The target is an anti-sigma factor antagonist from Eubacteriales.

Target sequence: MRYCHVRNRCLVIRLPGEIDHCQAEAIREECEIMFMKAIIQDVIFDFTAVNFMDSSGIGLILGRLRQVSPIGGNVYLFGGSPSMRKMWEMSGILGKVTVLDTVEEMKEVYE

Starting nanobody, numbered sequentially along the chain: QVQLQESGGGLVQPGGSLRLSCAASGTLSNRPRMGWYRQAPGKERELVASIHRYGNTKYAESVEGRFTISRDNVKNTLYLQMNSLKPEDTAMYYCRDVFAKSWGQGTQVTVSS

Modelled complex:
């Protein structure tokens, strides 16, 4: 998979530098394949490479929340520039997701 | 951020048992790994036991077989059952997310004849 891989019960999504409607759709399609192929309880969005994201990126995150929340799963956001973190805050998703600041924290989710 | 309160410490004779509790004001289930730490006078804090949200546990060699970490996600409480206590287990005990930046007040455990 270009964006998605599974570690234990966790889907890790390595986001590209720019996330627009087309990229969000491509990532969503990979997520759906991985949800059919594996038991996934938690999702990590890796923002390390992200320079830009429009509202379709927020929709991508909310869609994964909808998939895992009914089974007690969590969605995590890892990394992210100051501008990305401000966008997360302004979109209102921070009450619904958990932010991870270090690689060690991220690895702990799935190890 | 989850606020944590340790309790259950006290004075106990060697060979005795204590159960420590860690009550959370927020949700524990979204923290990947919770742990109990201890610090004896003049020593560095050490991880005693930890539990992953998926259930995996880890123990310091010095307590393995004697201590049991557990958690109750319904009550939002982390526990440490300490059996066969030794004078070497005397310390201030703390609970927290293993990646937290700060420590609570802790609960004192004293093992003395």
């Amino acid at each position: 998979m270009r964006y998605c891989h599974v570690r234990n019960r966790c889907l890790v999504i390595r986001l590209p530098g720019e996330i627009d409607h087309c990229q969000a759709e491509a990532i969503r399609e990979e997520c759906e394949i991985m949800f059919m192929k594996a038991i996934i309880q938690d999702v990590i969005f890796d923002f390390t490479a992200v320079n830009f994201m429009d509202s379709s990126g927020i929709g991508l995150i909310l869609g994964r929340l909808r998939q895992v929340s009914p089974i007690g799963g969590n969605v995590y956001l890892f990394g992210g520039s100051p501008s990305m973190r401000k966008m997360w805050e302004m979109s209102g998703i921070l009450g619904k997701v958990t932010v991870l600041d270090t690689v060690e924290e991220m690895k702990e989710v799935y190890e | 951020q989850v606020q944590l309160q340790e309790s259950g410490g006290g004075l106990v004779q060697p060979g005795g048992s204590l159960r420590l509790s860690c009550a959370a004001s927020g949700t524990l289930s979204n923290r990947p790994r919770m742990g109990w730490y201890r610090q004896a006078p003049g020593k560095e804090r050490e991880l005693v036991a930890s539990i992953h949200r998926y259930g995996n546990t880890k123990y310091a060699e010095s307590v393995e077989g004697r201590f049991t970490i557990s958690r109750d996600n319904v009550k939002n409480t982390l526990y440490l059952q300490m059996n066969s206590l030794k004078p070497e287990d005397t310390a201030m005990y703390y609970c927290r997310d293993v990646f937290a930046k700060s420590w609570g007040q802790g609960t004192q455990v004293t093992v003395s004849s």

All structures and binding effects here are computed predictions, not measurements.

## Step 1: Two aromatics

Q: The binder's Y54, in CDR2, packs against target N8, R9 and D42, hydrogen-bonding to D42. Its F99, in CDR3, rests on the helical target residues E104, E105 and E108. What do Y54N and F99R do?

A: They are predicted to impair binding, so the starting design remains the reference. No reliable pose emerges. Losing two broad rings may cost more than the polar replacements recover.

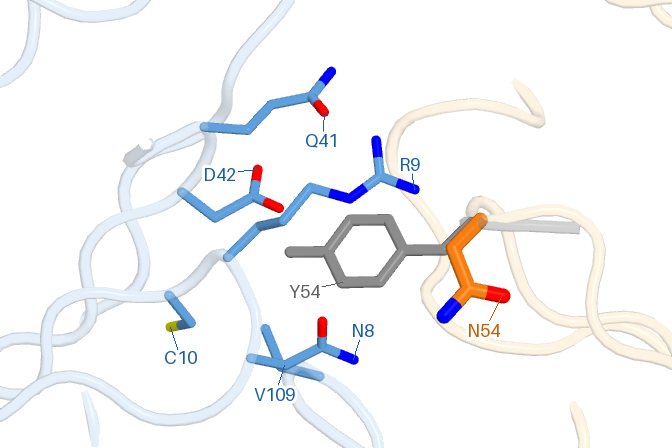
Y54N is overlaid on the reference pose near target N8, R9 and D42, with the old side chain gray, the new one orange and target residues blue. Dashes in these pictures mark polar contacts in a single prediction; some don't hold up in repeat predictions, and the text doesn't count them.

## Step 2: CDR1

Q: Binder S29 grazes target N74, while R33 forms a salt bridge with target E108. How do S29D and R33H fare?

A: Predicted binding is impaired, and the binder's placement is uncertain. Histidine, shorter and mostly neutral, is probably a poor substitute for arginine beside a glutamate.

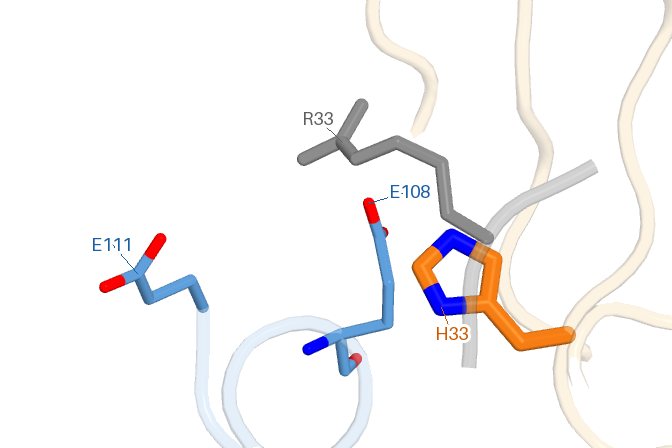
R33H is shown with target E108 and E111.

## Step 3: Lysines

Q: Binder R31 only brushes target T98, and binder V98, in CDR3, makes no consistent contact. What about R31K and V98K?

A: The pair is predicted to improve binding and becomes the reference. K31 has no stable partner, but K98 packs against target E108 and forms a salt bridge with it. A long, positive side chain suits this acidic helix, making V98K the likelier contributor.

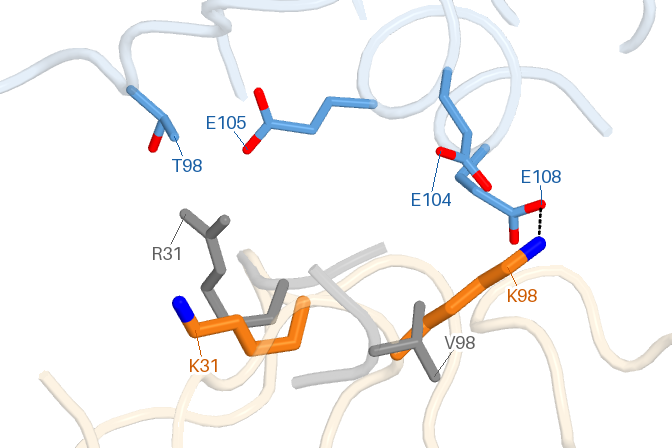
V98K and R31K appear with target T98, E104, E105 and E108.

## Step 4: CDR2

Q: Binder R53 forms a salt bridge with target D42 and a hydrogen bond to G72's backbone. Y54 now lies against target N8, R9, Q41, D42 and Y110. What follows from R53Y and Y54V?

A: Predicted binding is about unchanged, and the reference stays. The pose shifts: Y53 packs against target R9 and Q41 and hydrogen-bonds to D42, while V54 touches only N8. The new tyrosine seems to inherit part of the old one's job. Elsewhere, gains such as a salt bridge from binder K58 to target E108 may offset lost CDR1 contacts.

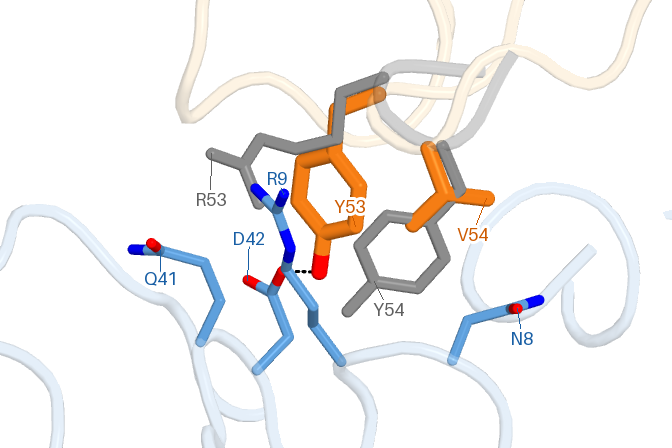
Y54V and R53Y are shown in the new pose, old binder overlaid, near target N8, R9, Q41 and D42.

## Step 5: Histidine and leucine

Q: Binder Y54 covers the target patch around R9 and D42, and F99 lies on the acidic helix. Can Y54H and F99L stand in?

A: The change is predicted to impair binding severely, leaving no dependable pose. Both replacements are smaller and may cover too little surface.

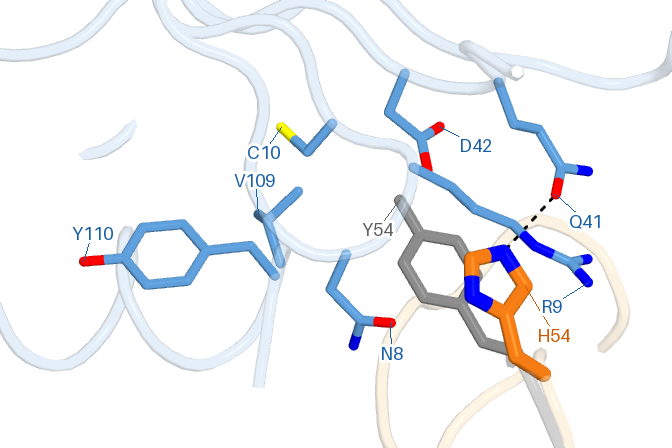
Y54H is shown near target N8, R9, Q41, D42 and Y110.

## Step 6: Three loops

Q: Binder N30 hydrogen-bonds to target T98, while binder R53 and K98 pair with target D42 and E108. What happens with N30S, R53L and K98Y?

A: Predicted binding is greatly impaired, and no convincing complex forms. Removing two positive charges that face acidic residues is a plausible cause.

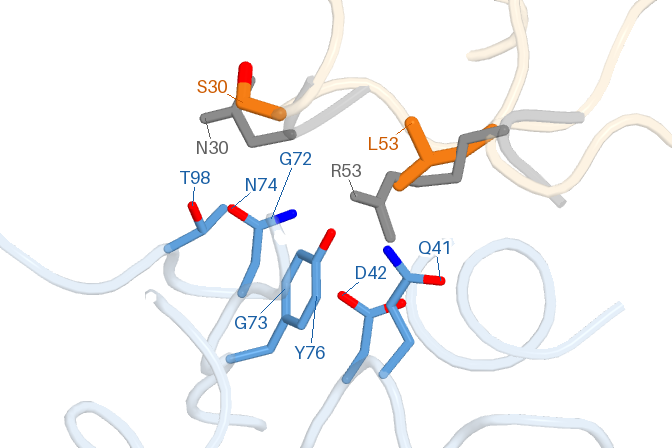
N30S and R53L are overlaid on the reference pose near target D42, G72 and T98.

## Step 7: Aspartate, lysine and methionine

Q: Binder S29 makes a backbone hydrogen bond with target N74, R53 holds target D42 and G72, and F99 spans three target glutamates. How do S29D, R53K and F99M compare?

A: Binding is predicted to stay about level, so the reference is kept. K53 preserves both of arginine's interactions, suggesting that lysine can fill this role. D29 touches target G72, M99 packs only against E105, and binder Y54 gains a hydrogen bond to target R9's backbone. Tolerance of S29D here points to R33H as the problem in step 2, although the backgrounds differ.

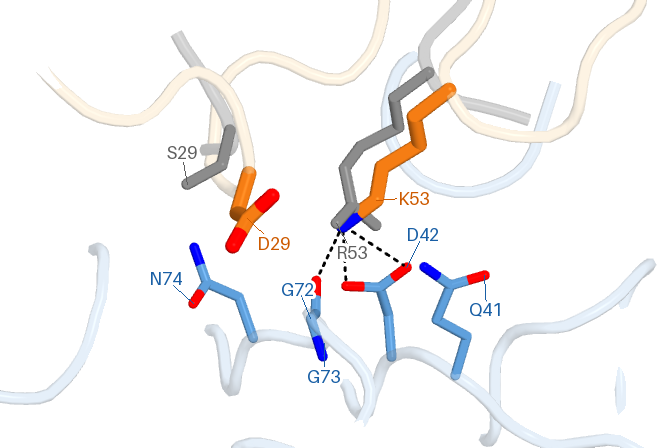
R53K and S29D appear with target D42, G72 and N74.

## Step 8: CDR1 and CDR2

Q: Binder L28 has no consistent contact, and P32 sits against target E108 and V109. H52 hydrogen-bonds to the backbones of those two and touches target E111. What do L28I, P32F and H52N bring?

A: They are predicted to improve binding greatly, and all three enter the reference. F32 spreads across target L100, E105, E108 and V109, plausibly burying nonpolar surface beyond proline's reach. N52 hydrogen-bonds to target E111's backbone, while I28 still lacks a steady contact.

The neighbours adjust too. Binder K31 gains a backbone hydrogen bond to target Y76 and packs against target T98, although S29 and N30 lose hydrogen bonds. Binder R33 trades its salt bridge with target E108 for a backbone-to-backbone hydrogen bond.

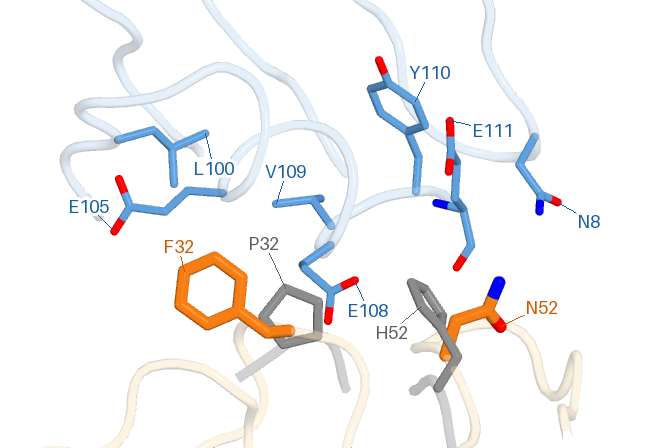
P32F and H52N are shown with target L100, E105, E108, V109 and E111.

## Step 9: Proline and histidine

Q: Binder F32 covers the target's L100 and V109 patch, and N52 holds target E111. What if F32P and N52H restore the starting residues?

A: Predicted binding is sharply impaired. P32 reaches only target E108 and V109. Binder R33 regains its salt bridge, but the new K31 and R33 contacts from step 8 vanish. Since I28 remains, L28I alone does not explain that step's gain.

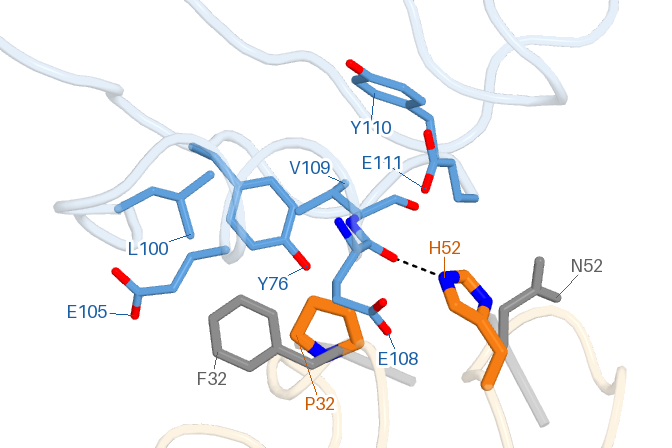
F32P and N52H appear with target L100, E108, V109 and E111.

## Step 10: Proline and leucine

Q: Binder F32 packs around target V109, while K98 now touches target E108 and forms a salt bridge with E104. What is the effect of F32P and K98L?

A: This pair is predicted to impair binding. P32 touches only target V109, L98 merely skims E108, and binder K31 again loses its contacts. Reduced packing and the missing charge may both matter.

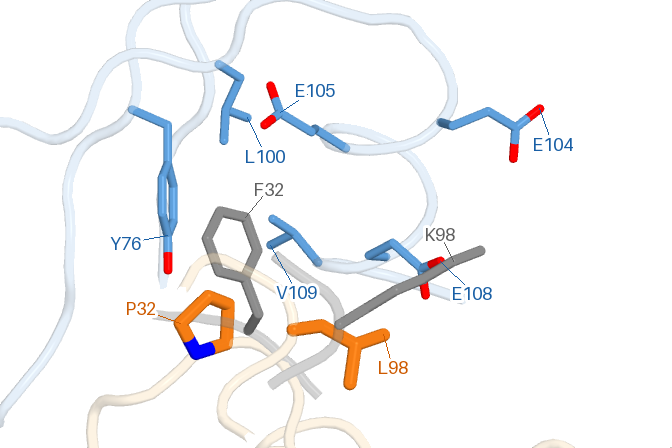
F32P and K98L are shown with target L100, E104, E108 and V109.

## Step 11: Phenylalanine and leucine

Q: Binder Y54 hydrogen-bonds to target D42, and F99 leans on target E104, E105 and E108. How do Y54F and F99L fare?

A: The prediction is heavily impaired binding, without a trustworthy pose. Phenylalanine lacks the hydroxyl that can bond to D42, but F99L, shared with step 5, could equally be responsible.

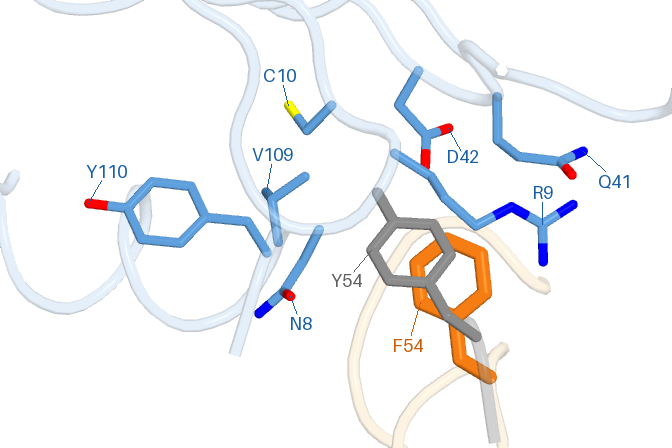
Y54F appears near target N8, R9, Q41 and D42.

## Step 12: Arginines and asparagine

Q: Binder K31 contacts target Y76 and T98, F32 covers target L100 and V109, and K98 pairs with target E104. What do K31R, F32N and K98R change?

A: They are predicted to impair binding substantially. R31 has no lasting contact, N32 hydrogen-bonds to target D42 and V109's backbone, and R98 forms salt bridges with target E105 and E108. These polar links apparently cannot make up for the lost packing.

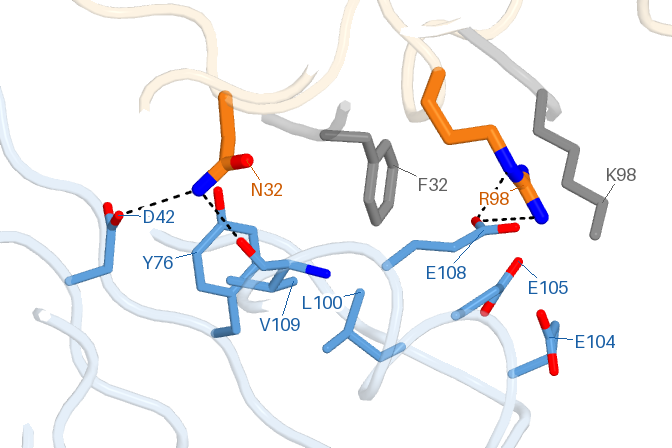
F32N and K98R are shown with target D42, L100, E105, E108 and V109.

## Step 13: Serine and aspartate

Q: Binder F32 and Y54 pack around target V109 and D42, respectively. Where do F32S and Y54D lead?

A: Predicted binding is badly impaired, with no settled pose. Both rings are gone, and aspartate may also be repelled by target D42.

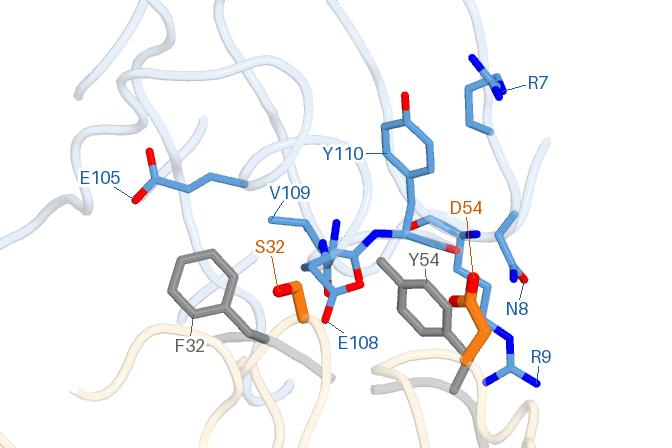
Y54D and F32S are overlaid on the reference pose near target N8, R9, E108 and V109.

## Step 14: Tryptophans

Q: Binder F32 lies on the target helix, and Y54 against the target's N8 and R9 loop. What about F32W and Y54W?

A: Binding is predicted to be strongly impaired, and no pose is reliable. One or both larger rings may not fit, though no contacts are available to confirm this.

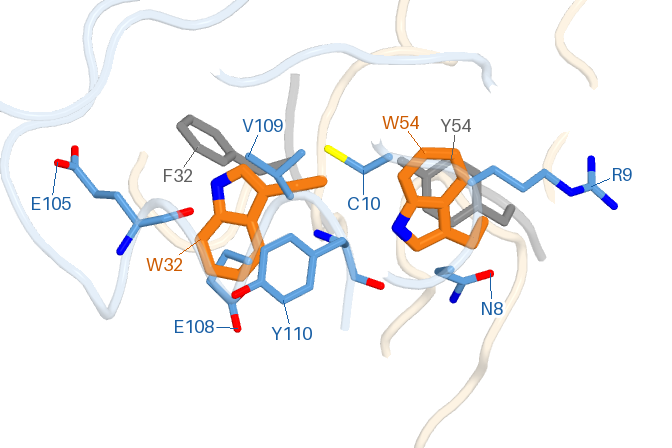
Y54W and F32W are overlaid on the reference pose near target N8, R9, E108 and V109.

## Step 15: Leucine, serine and glutamine

Q: Binder F32 contacts target L100 and V109, while R53 and Y54 both bond to target D42. What results from F32L, R53S and Y54Q?

A: The trio is predicted to impair binding greatly, leaving the placement unresolved. Leucine stays nonpolar, but the combination probably weakens the hold on both the helix and D42.

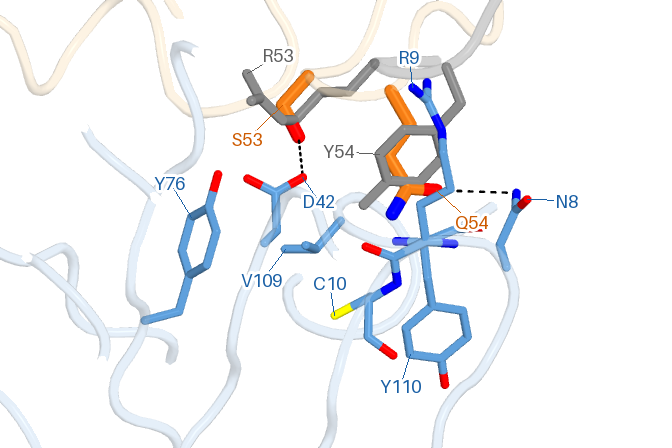
Y54Q and R53S appear near target N8, R9 and D42.

## Step 16: Two amides

Q: Binder Y54 hydrogen-bonds to target D42, and K98 pairs with target E104. How do Y54Q and K98N perform?

A: Predicted binding is again severely impaired, with no credible pose. Amides can form hydrogen bonds, but likely replace neither a broad ring nor a positive charge.

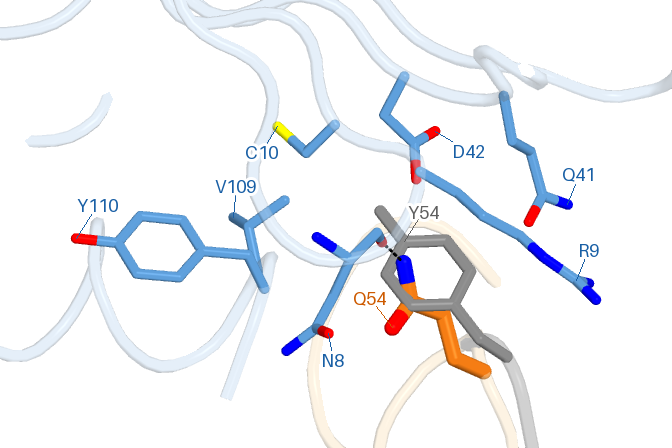
Y54Q is shown near target N8, R9, Q41, D42 and Y110.

## What the predictions favor

The best design is the step 8 reference, carrying L28I, R31K, P32F, H52N and V98K. It is predicted to bind far better than the start, with moderate confidence in the modelled interface.

Final sequence: QVQLQESGGGLVQPGGSLRLSCAASGTISNKFRMGWYRQAPGKERELVASINRYGNTKYAESVEGRFTISRDNVKNTLYLQMNSLKPEDTAMYYCRDKFAKSWGQGTQVTVSS

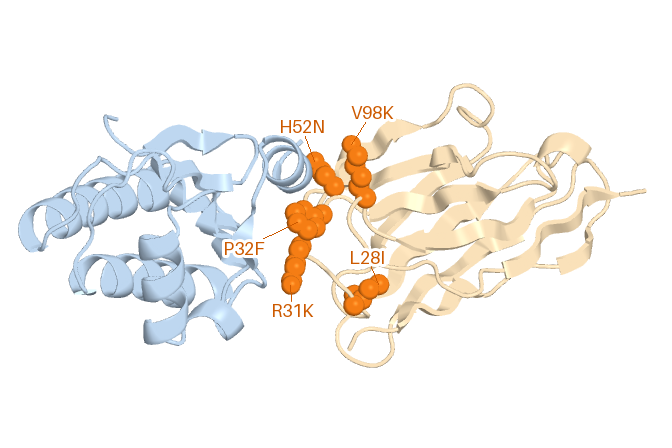
The final complex shows the target in pale blue, the binder in pale orange and side chains that differ from the start as orange spheres.

The predictions favor phenylalanine at binder position 32, covering target L100 and V109, alongside N52 bonding to target E111's backbone. Around target D42, they favor arginine or lysine at binder position 53 and tyrosine at 54, although a shifted pose accommodates tyrosine at 53 with valine at 54. Along the target's acidic helix, they favor binder R33 against E108, a positive K98 near E104, and F99 for packing, with methionine tolerated in one combination.

They disfavor combinations that shrink these rings, enlarge both F32 and Y54 to tryptophan, or remove positive charges facing the target's acids. Because every step changes several residues, these preferences for individual positions remain inferences.